# Mutational analysis of a minibinder against a CHRD domain-containing protein

The target is a CHRD domain-containing protein from Bacteroidota.

Target sequence: MKVGQGWKVMLMMAVVALSVMTMSCDDDDDNNATGKNYNITGSANGTQVVPAISGTGTGTMTGTYNPNTRVLNYTNSWAGLSGAPTGGGFYSGASGVNGATVGTPWAYNGSTTATGSSSGNMTLTESQEQQLLGGNMYYGYNTATNTNGEIRGQITTQVQ

Starting binder sequence: SEEEMLKLIKILKKMQRKQMRQLLRLYAEERQMVREIFAALAASGDPAAVQAMQQKVERLLQKIQQKPIKKLRKQHEKELKIMLALLQ

A model of the two together, with the target as the first chain:
Amino acid sequence: MKVGQGWKVMLMMAVVALSVMTMSCDDDDDNNATGKNYNITGSANGTQVVPAISGTGTGTMTGTYNPNTRVLNYTNSWAGLSGAPTGGGFYSGASGVNGATVGTPWAYNGSTTATGSSSGNMTLTESQEQQLLGGNMYYGYNTATNTNGEIRGQITTQVQ
Amino acid sequence: SEEEMLKLIKILKKMQRKQMRQLLRLYAEERQMVREIFAALAASGDPAAVQAMQQKVERLLQKIQQKPIKKLRKQHEKELKIMLALLQ
Repeated sequence: MKVGQGWKVMLMMAVVALSVMTMSCDDDDDNNATGKNYNITGSANGTQVVPAISGTGTGTMTGTYNPNTRVLNYTNSWAGLSGAPTGGGFYSGASGVNGATVGTPWAYNGSTTATGSSSGNMTLTESQEQQLLGGNMYYGYNTATNTNGEIRGQITTQVQ
Repeated sequence: SEEEMLKLIKILKKMQRKQMRQLLRLYAEERQMVREIFAALAASGDPAAVQAMQQKVERLLQKIQQKPIKKLRKQHEKELKIMLALLQ
């Protein structure tokens, strides 16, 4: 006999219905808010590092983010570092704020130089998606001289 | 039934994700529009002055956008908390 749980289901349906009502207030008919890809770009330098690093290092990143799969694809290049990068990766944080690592750090086991490029992908969690799309994600590279980061670039997103 | 309640929680989470994505997409479009406006201004003005103003506007926009994002996240947490309490 399940009579005692019918009111709980009714209350749950009310919560869902209320949530739907708040969603429909902003109706510019984005009939596929979950389907459109994003372009991503990044431009790294020492002045974006916290605290700032003086130097000639630069970097660029381009890529795409697919919100249906939550897969971020990217191509990143660097030039003018003090030496070959020893590591790097993605981090969560607003511009000027140091934050936590996102995904698996990049490992450069002596396979590159102070100028180079690579590519990769990763699947984001929902929280990481919110950080990326909210403008709160950056990337950067470590070197032997600057073990906590030599260049850093904030990631910007563009709706396709 | 418990099965029905679990389905409703799944539906709520799907809707919450859609709501957050819609908000974040709108805000990404706003940031893009600001970048495009300032790119046009830099072509017809003093680039250094335009860049300084752009940095100020972008920082302000980021602050303005963070409040509704945080508010929506808190609303979603409250909704889910209610659903989980009813499940027990």

All structures and binding outcomes described here come from computation, and none has been measured.

## The first helix near target residues L133 and Q158

The first variant carries R31M. Binder R31, in the first helix, hydrogen bonds to the backbone of target L133 and rests against G134. The mutation is predicted to be damaging, and the model cannot place the variant reliably on the target. Methionine keeps a long side chain but cannot donate a hydrogen bond, which suggests that the polar tip of arginine helps anchor the helix.

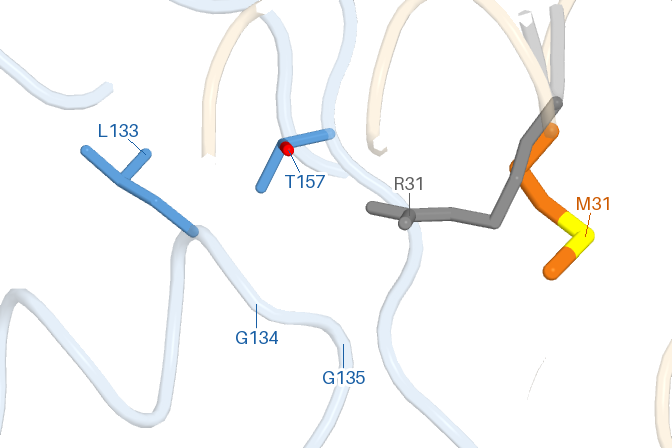
R31M near target L133 and G134, with the old side chain in gray, the new one in orange and target residues in blue. The close-ups each come from a single predicted structure, whose polar contacts are dashed; the discussion ignores those that don't recur across predictions.

L24M alters a binder leucine that lies against target Q130 and L133. This variant is a poorer predicted binder than the parent sequence, here still the starting design, and its binding mode is uncertain. Both residues are hydrophobic, so the site may prefer the compact, branched shape of leucine to a flexible chain.

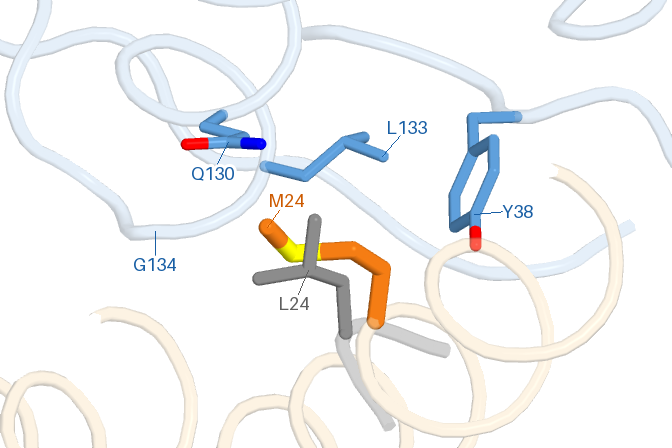
L24M beside target Y38, Q130, L133 and G134.

On the second helix, I82L changes a residue that only grazes target V15. The exchange is predicted to be tolerated, with no clear gain, and the parent sequence is kept. Leucine grazes V15 in the same way, as might be expected of an isomer at the margin of the interface.

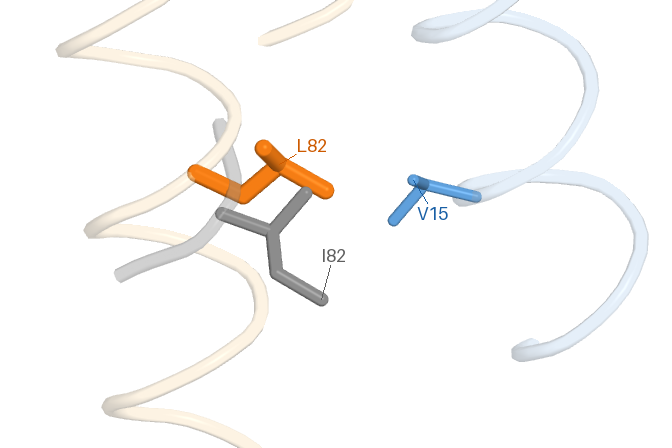
I82L next to target V15.

Q32S shortens a first-helix glutamine that packs against target Q158. The result is a poorer predicted binder with no dependable docked structure. Serine is probably too short to reach the target strand, and it also favors helix formation less than glutamine does.

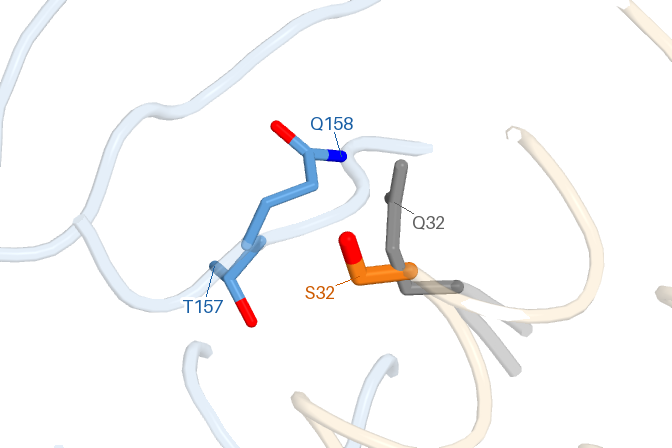
Q32S near target T157 and Q158.

R21V/A28G/R31T alters one face of the first helix. Binder R21 packs against target T34, P67 and E129, A28 lightly brushes Y38, L133 and T157, and R31 bonds to the L133 backbone. The combination is predicted to be damaging and leaves the arrangement of the complex unresolved. Losing R31 could be enough, given R31M, but all three replacements are smaller and less suited to a helix, so the cause cannot be isolated.

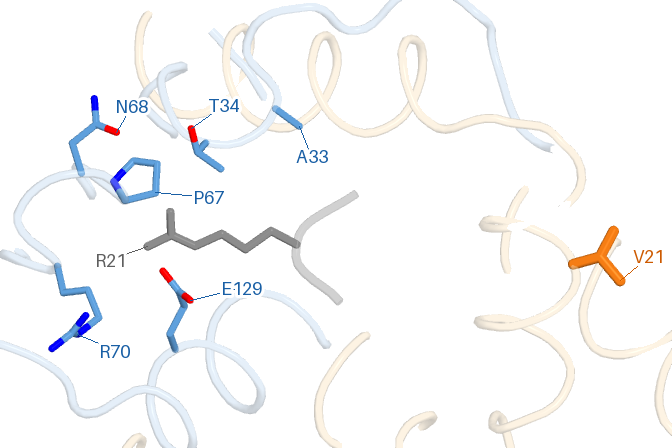
R21V, with the variant overlaid on the parent's pose, near target T34, P67, N68 and E129.

## The second helix and the contacts along target V16 to M23

L60A trims a second-helix leucine that has no persistent contact with the target. It is predicted to be advantageous and becomes the parent sequence. Alanine makes no contact either. Elsewhere, binder Q32 gains a hydrogen bond to the backbone of target V159, while R17 loses its salt bridge to target E126. The benefit is presumably indirect, perhaps a shift in how the binder's helices sit together.

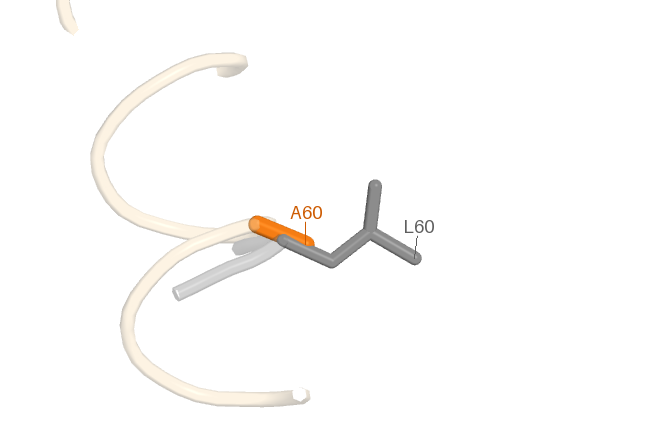
L60A, with no target residue close enough to be shown.

In M15T/R35E/Q75D, the mutated binder residues are M15, which lies across target V16, S19 and V20, R35, which now rests on T156, and Q75, which skims T22. The variant is a poorer predicted binder. Threonine keeps S19 and V20 but no longer reaches V16, glutamate still meets T156, and aspartate has no lasting contact. Binder Q32 also loses its bond to target V159. Reduced hydrophobic coverage at position 15 is a plausible cause, although the added negative charges may contribute.

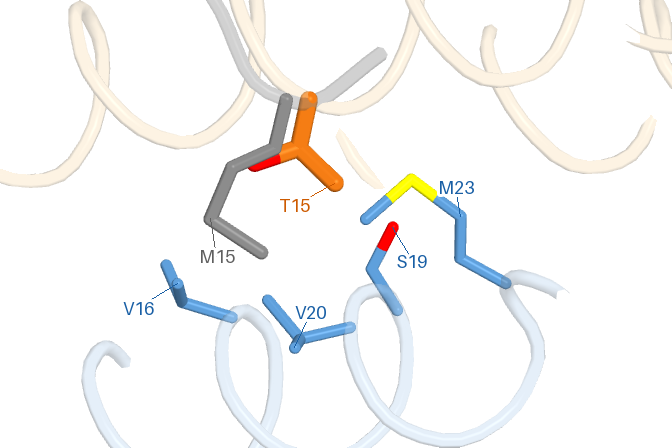
M15T against target V16, S19, V20 and M23.

K18E reverses the charge of a binder lysine that packs against target M23. This single mutation is predicted to be severely damaging. Glutamate still touches M23 and adds T34, but hydrogen bonds from binder Q19 to target S19 and from binder Q32 to target V159 disappear. The target has a run of aspartates beginning at nearby D26, so electrostatic repulsion is a likely explanation.

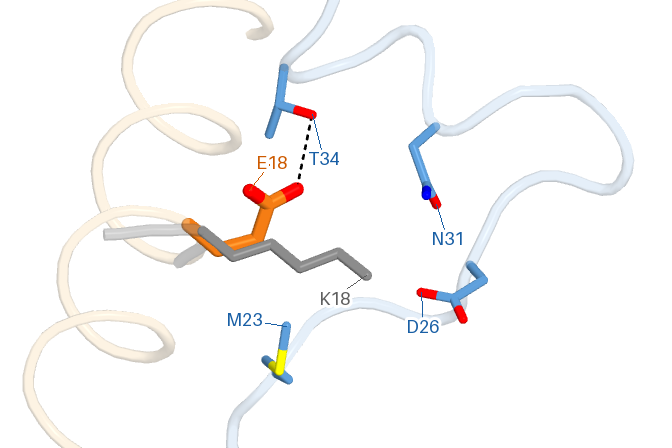
K18E near target M23, D26, N31 and T34.

Near the binder's C-terminus, L87K replaces a leucine in marginal contact with target M12. The variant proves a poorer predicted binder. Lysine keeps that marginal contact, and binder R17 regains its salt bridge to target E126, but binder Q19 loses its hydrogen bonds to target S19. A charge may sit badly beside this largely hydrophobic target helix, though the local contacts offer little evidence.

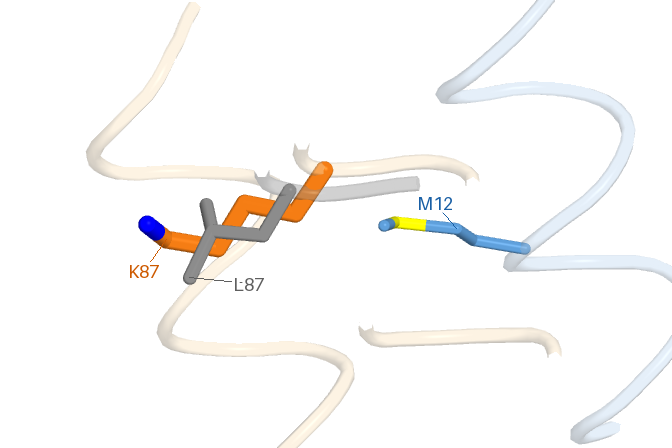
L87K beside target M12.

## The middle of the first helix, around target K36 and Y38

A28G, now tested alone, removes a binder methyl group that lightly touches target Y38, T157 and V159. The mutation is predicted to be damaging. Glycine makes no stable contact, and its binder neighbors R25, E29 and Q32 lose their packing against target Y38, V159 and Q158, respectively. The likely cost is an unfilled space together with a more flexible helix.

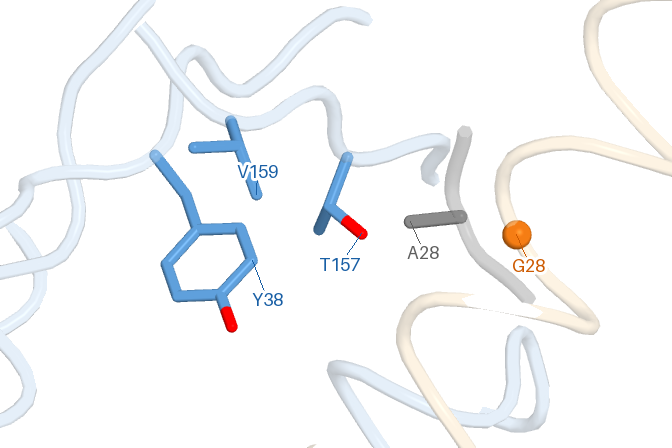
A28G facing target Y38, T157 and V159.

R25E reverses the charge of a binder arginine that hydrogen bonds to the backbone of target K36 and Q160 and packs against Y38 and V159. The variant is a better predicted binder, so L60A/R25E becomes the parent sequence. Glutamate gives up the backbone bonds, keeps the packing and forms a hydrogen bond to Y38. In the starting design, the arginine lay close to the positive charge of target K36, and removing that repulsion may account for the gain. Compared with K18E, this suggests that the preferred charge depends on the immediate surroundings.

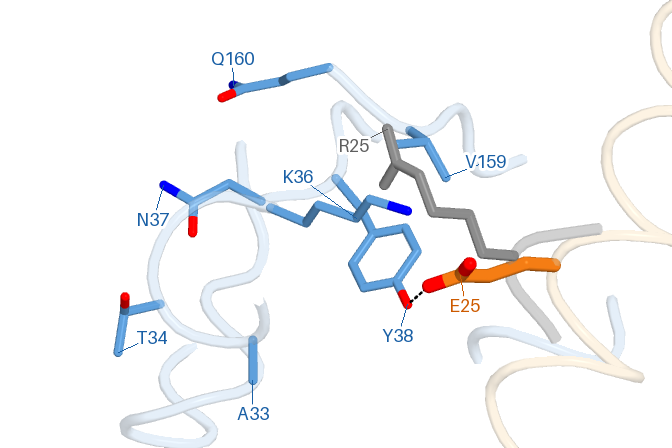
R25E among target K36, Y38, V159 and Q160.

M33K changes a first-helix methionine that makes no sustained contact with the target. It yields a much poorer predicted binder. Lysine makes none either, so interface contacts do not explain the result. Methionine may support the binder's own fold in a way that a charged residue cannot.

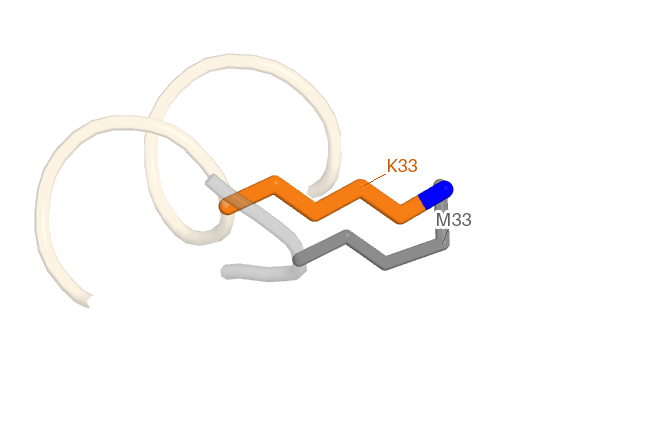
M33K, with no target residue near enough to be drawn.

## The binder's termini and the target's N-terminal helix

M5T/R31K/L86F involves both ends of the binder and the middle of its chain. M5 packs against target K8 and M12, and R31 bonds to the L133 backbone. Binder L86 sits against target W7, L11 and M12, with a backbone hydrogen bond to K8. Together the mutations are predicted to be highly damaging, and no trustworthy complex emerges. Threonine offers less hydrophobic surface, phenylalanine may crowd its site, and lysine may not reproduce the bonding geometry of arginine, but their effects cannot be separated.

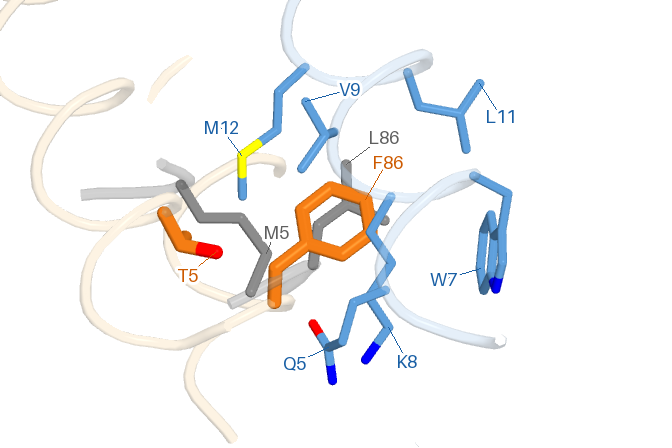
L86F and M5T, with the variant overlaid on the parent's pose, near target W7, K8, L11 and M12.

R17K/L24R/L86A changes binder L86 again, along with L24, which lies against target Q130 and L133, and R17, which bonds to the target P67 backbone and forms a salt bridge with E129. This is a far poorer predicted binder, and its position on the target is uncertain. A charge at position 24, where even methionine was unfavorable, is one possible cause. Alanine at position 86 would also leave much of a hydrophobic patch uncovered.

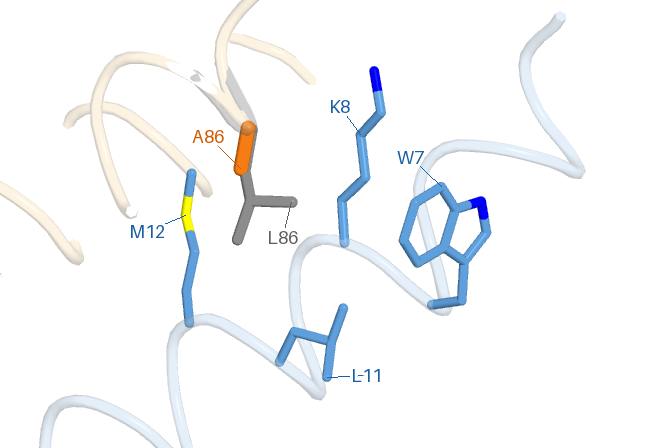
L86A, with the variant overlaid on the parent's pose, near target W7, K8, L11 and M12.

E29L/I82E/L87Y alters more peripheral positions. Binder E29 has no regular target contact in this parent, while I82 and L87 just reach target V15 and M12. The set is predicted to be damaging. None of the new residues holds a contact, and binder M5, M15 and Q19 each lose an interaction with the target's N-terminal helix. The mutations near the C-terminus may disturb how that helix is held, though no single one can be blamed.

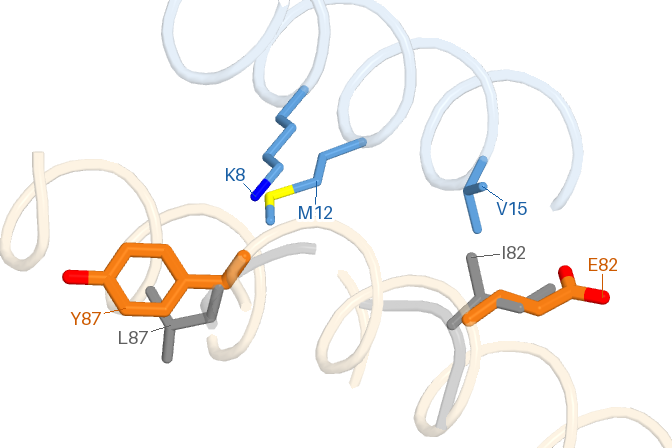
L87Y and I82E near target K8, M12 and V15.

## The surface between target L133 and V159

L26K/A28V/Q62I spans both helices. Binder L26 has no consistent target contact, A28 only brushes target L133 and T157, and Q62 hydrogen bonds to N136 and the backbone of G134 and G135. The variant is predicted to be strongly advantageous and replaces the parent sequence. Valine packs against target Y38, L133, T157, Q158 and V159, isoleucine trades the hydrogen bonds for packing against G135, and lysine stays clear of the target. Binder R21 gains a hydrogen bond to target N68 and Q32 recovers its bond to V159, while E25 loses its bond to Y38. Better filling of the space at position 28 would fit the opposite result of A28G, but valine is not tested alone.

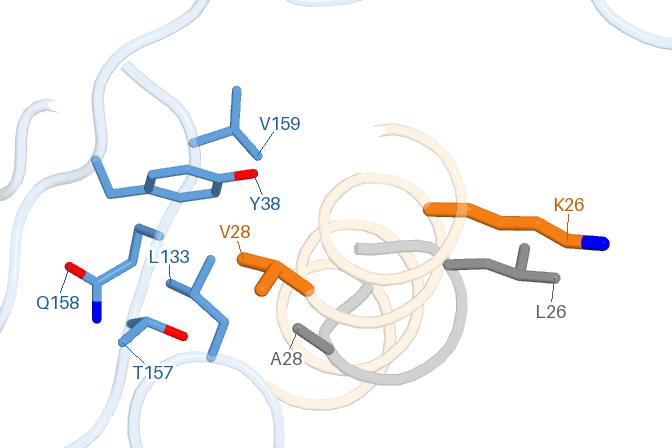
A28V and L26K, shown with target Y38, L133, T157, Q158 and V159.

## What the target favors

The best design is R25E/L26K/A28V/L60A/Q62I, a far better predicted binder than the starting design, with a confidently modelled interface.

Final binder sequence: SEEEMLKLIKILKKMQRKQMRQLLEKYVEERQMVREIFAALAASGDPAAVQAMQQKVERALIKIQQKPIKKLRKQHEKELKIMLALLQ

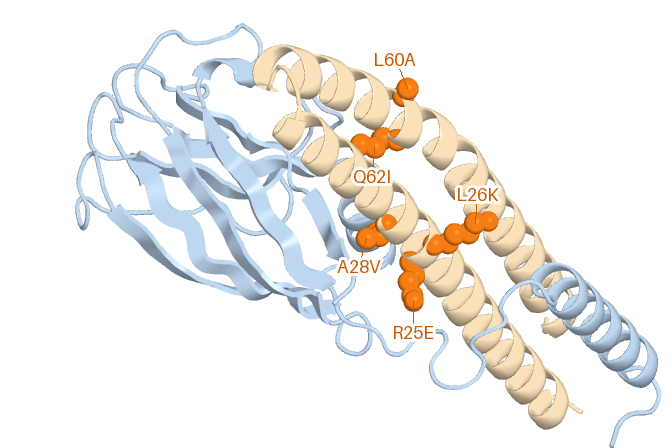
The final complex, with the target in pale blue, the binder in pale orange and side chains that differ from the start as orange spheres.

The predictions favor a first helix that fits closely against target Y38, L133 and T157 to V159. On the binder, this calls for leucine at position 24 and a compact hydrophobic residue at 28, with valine in the best design. Arginine at 31 and glutamine at 32 supply hydrogen bonds to the target backbone. Charge is best matched locally, with lysine at binder position 18 near the target's aspartates and glutamate at 25 near target K36.

A second, largely hydrophobic surface runs along the target helix from W7 to M23. The models cover it with binder M5, L8, M15, M83 and L86, while Q19 bonds to target S19. Binder R17 and R21 engage target P67, N68 and E129. The case for keeping these residues rests on modelled contacts and combined mutations, so it is less direct.

The predictions argue against methionine at binder positions 24 and 31, glycine at 28, serine at 32, glutamate at 18 and lysine at 87. Positions away from the interface matter as well, since the models favor alanine over leucine at 60 and strongly favor methionine over lysine at 33.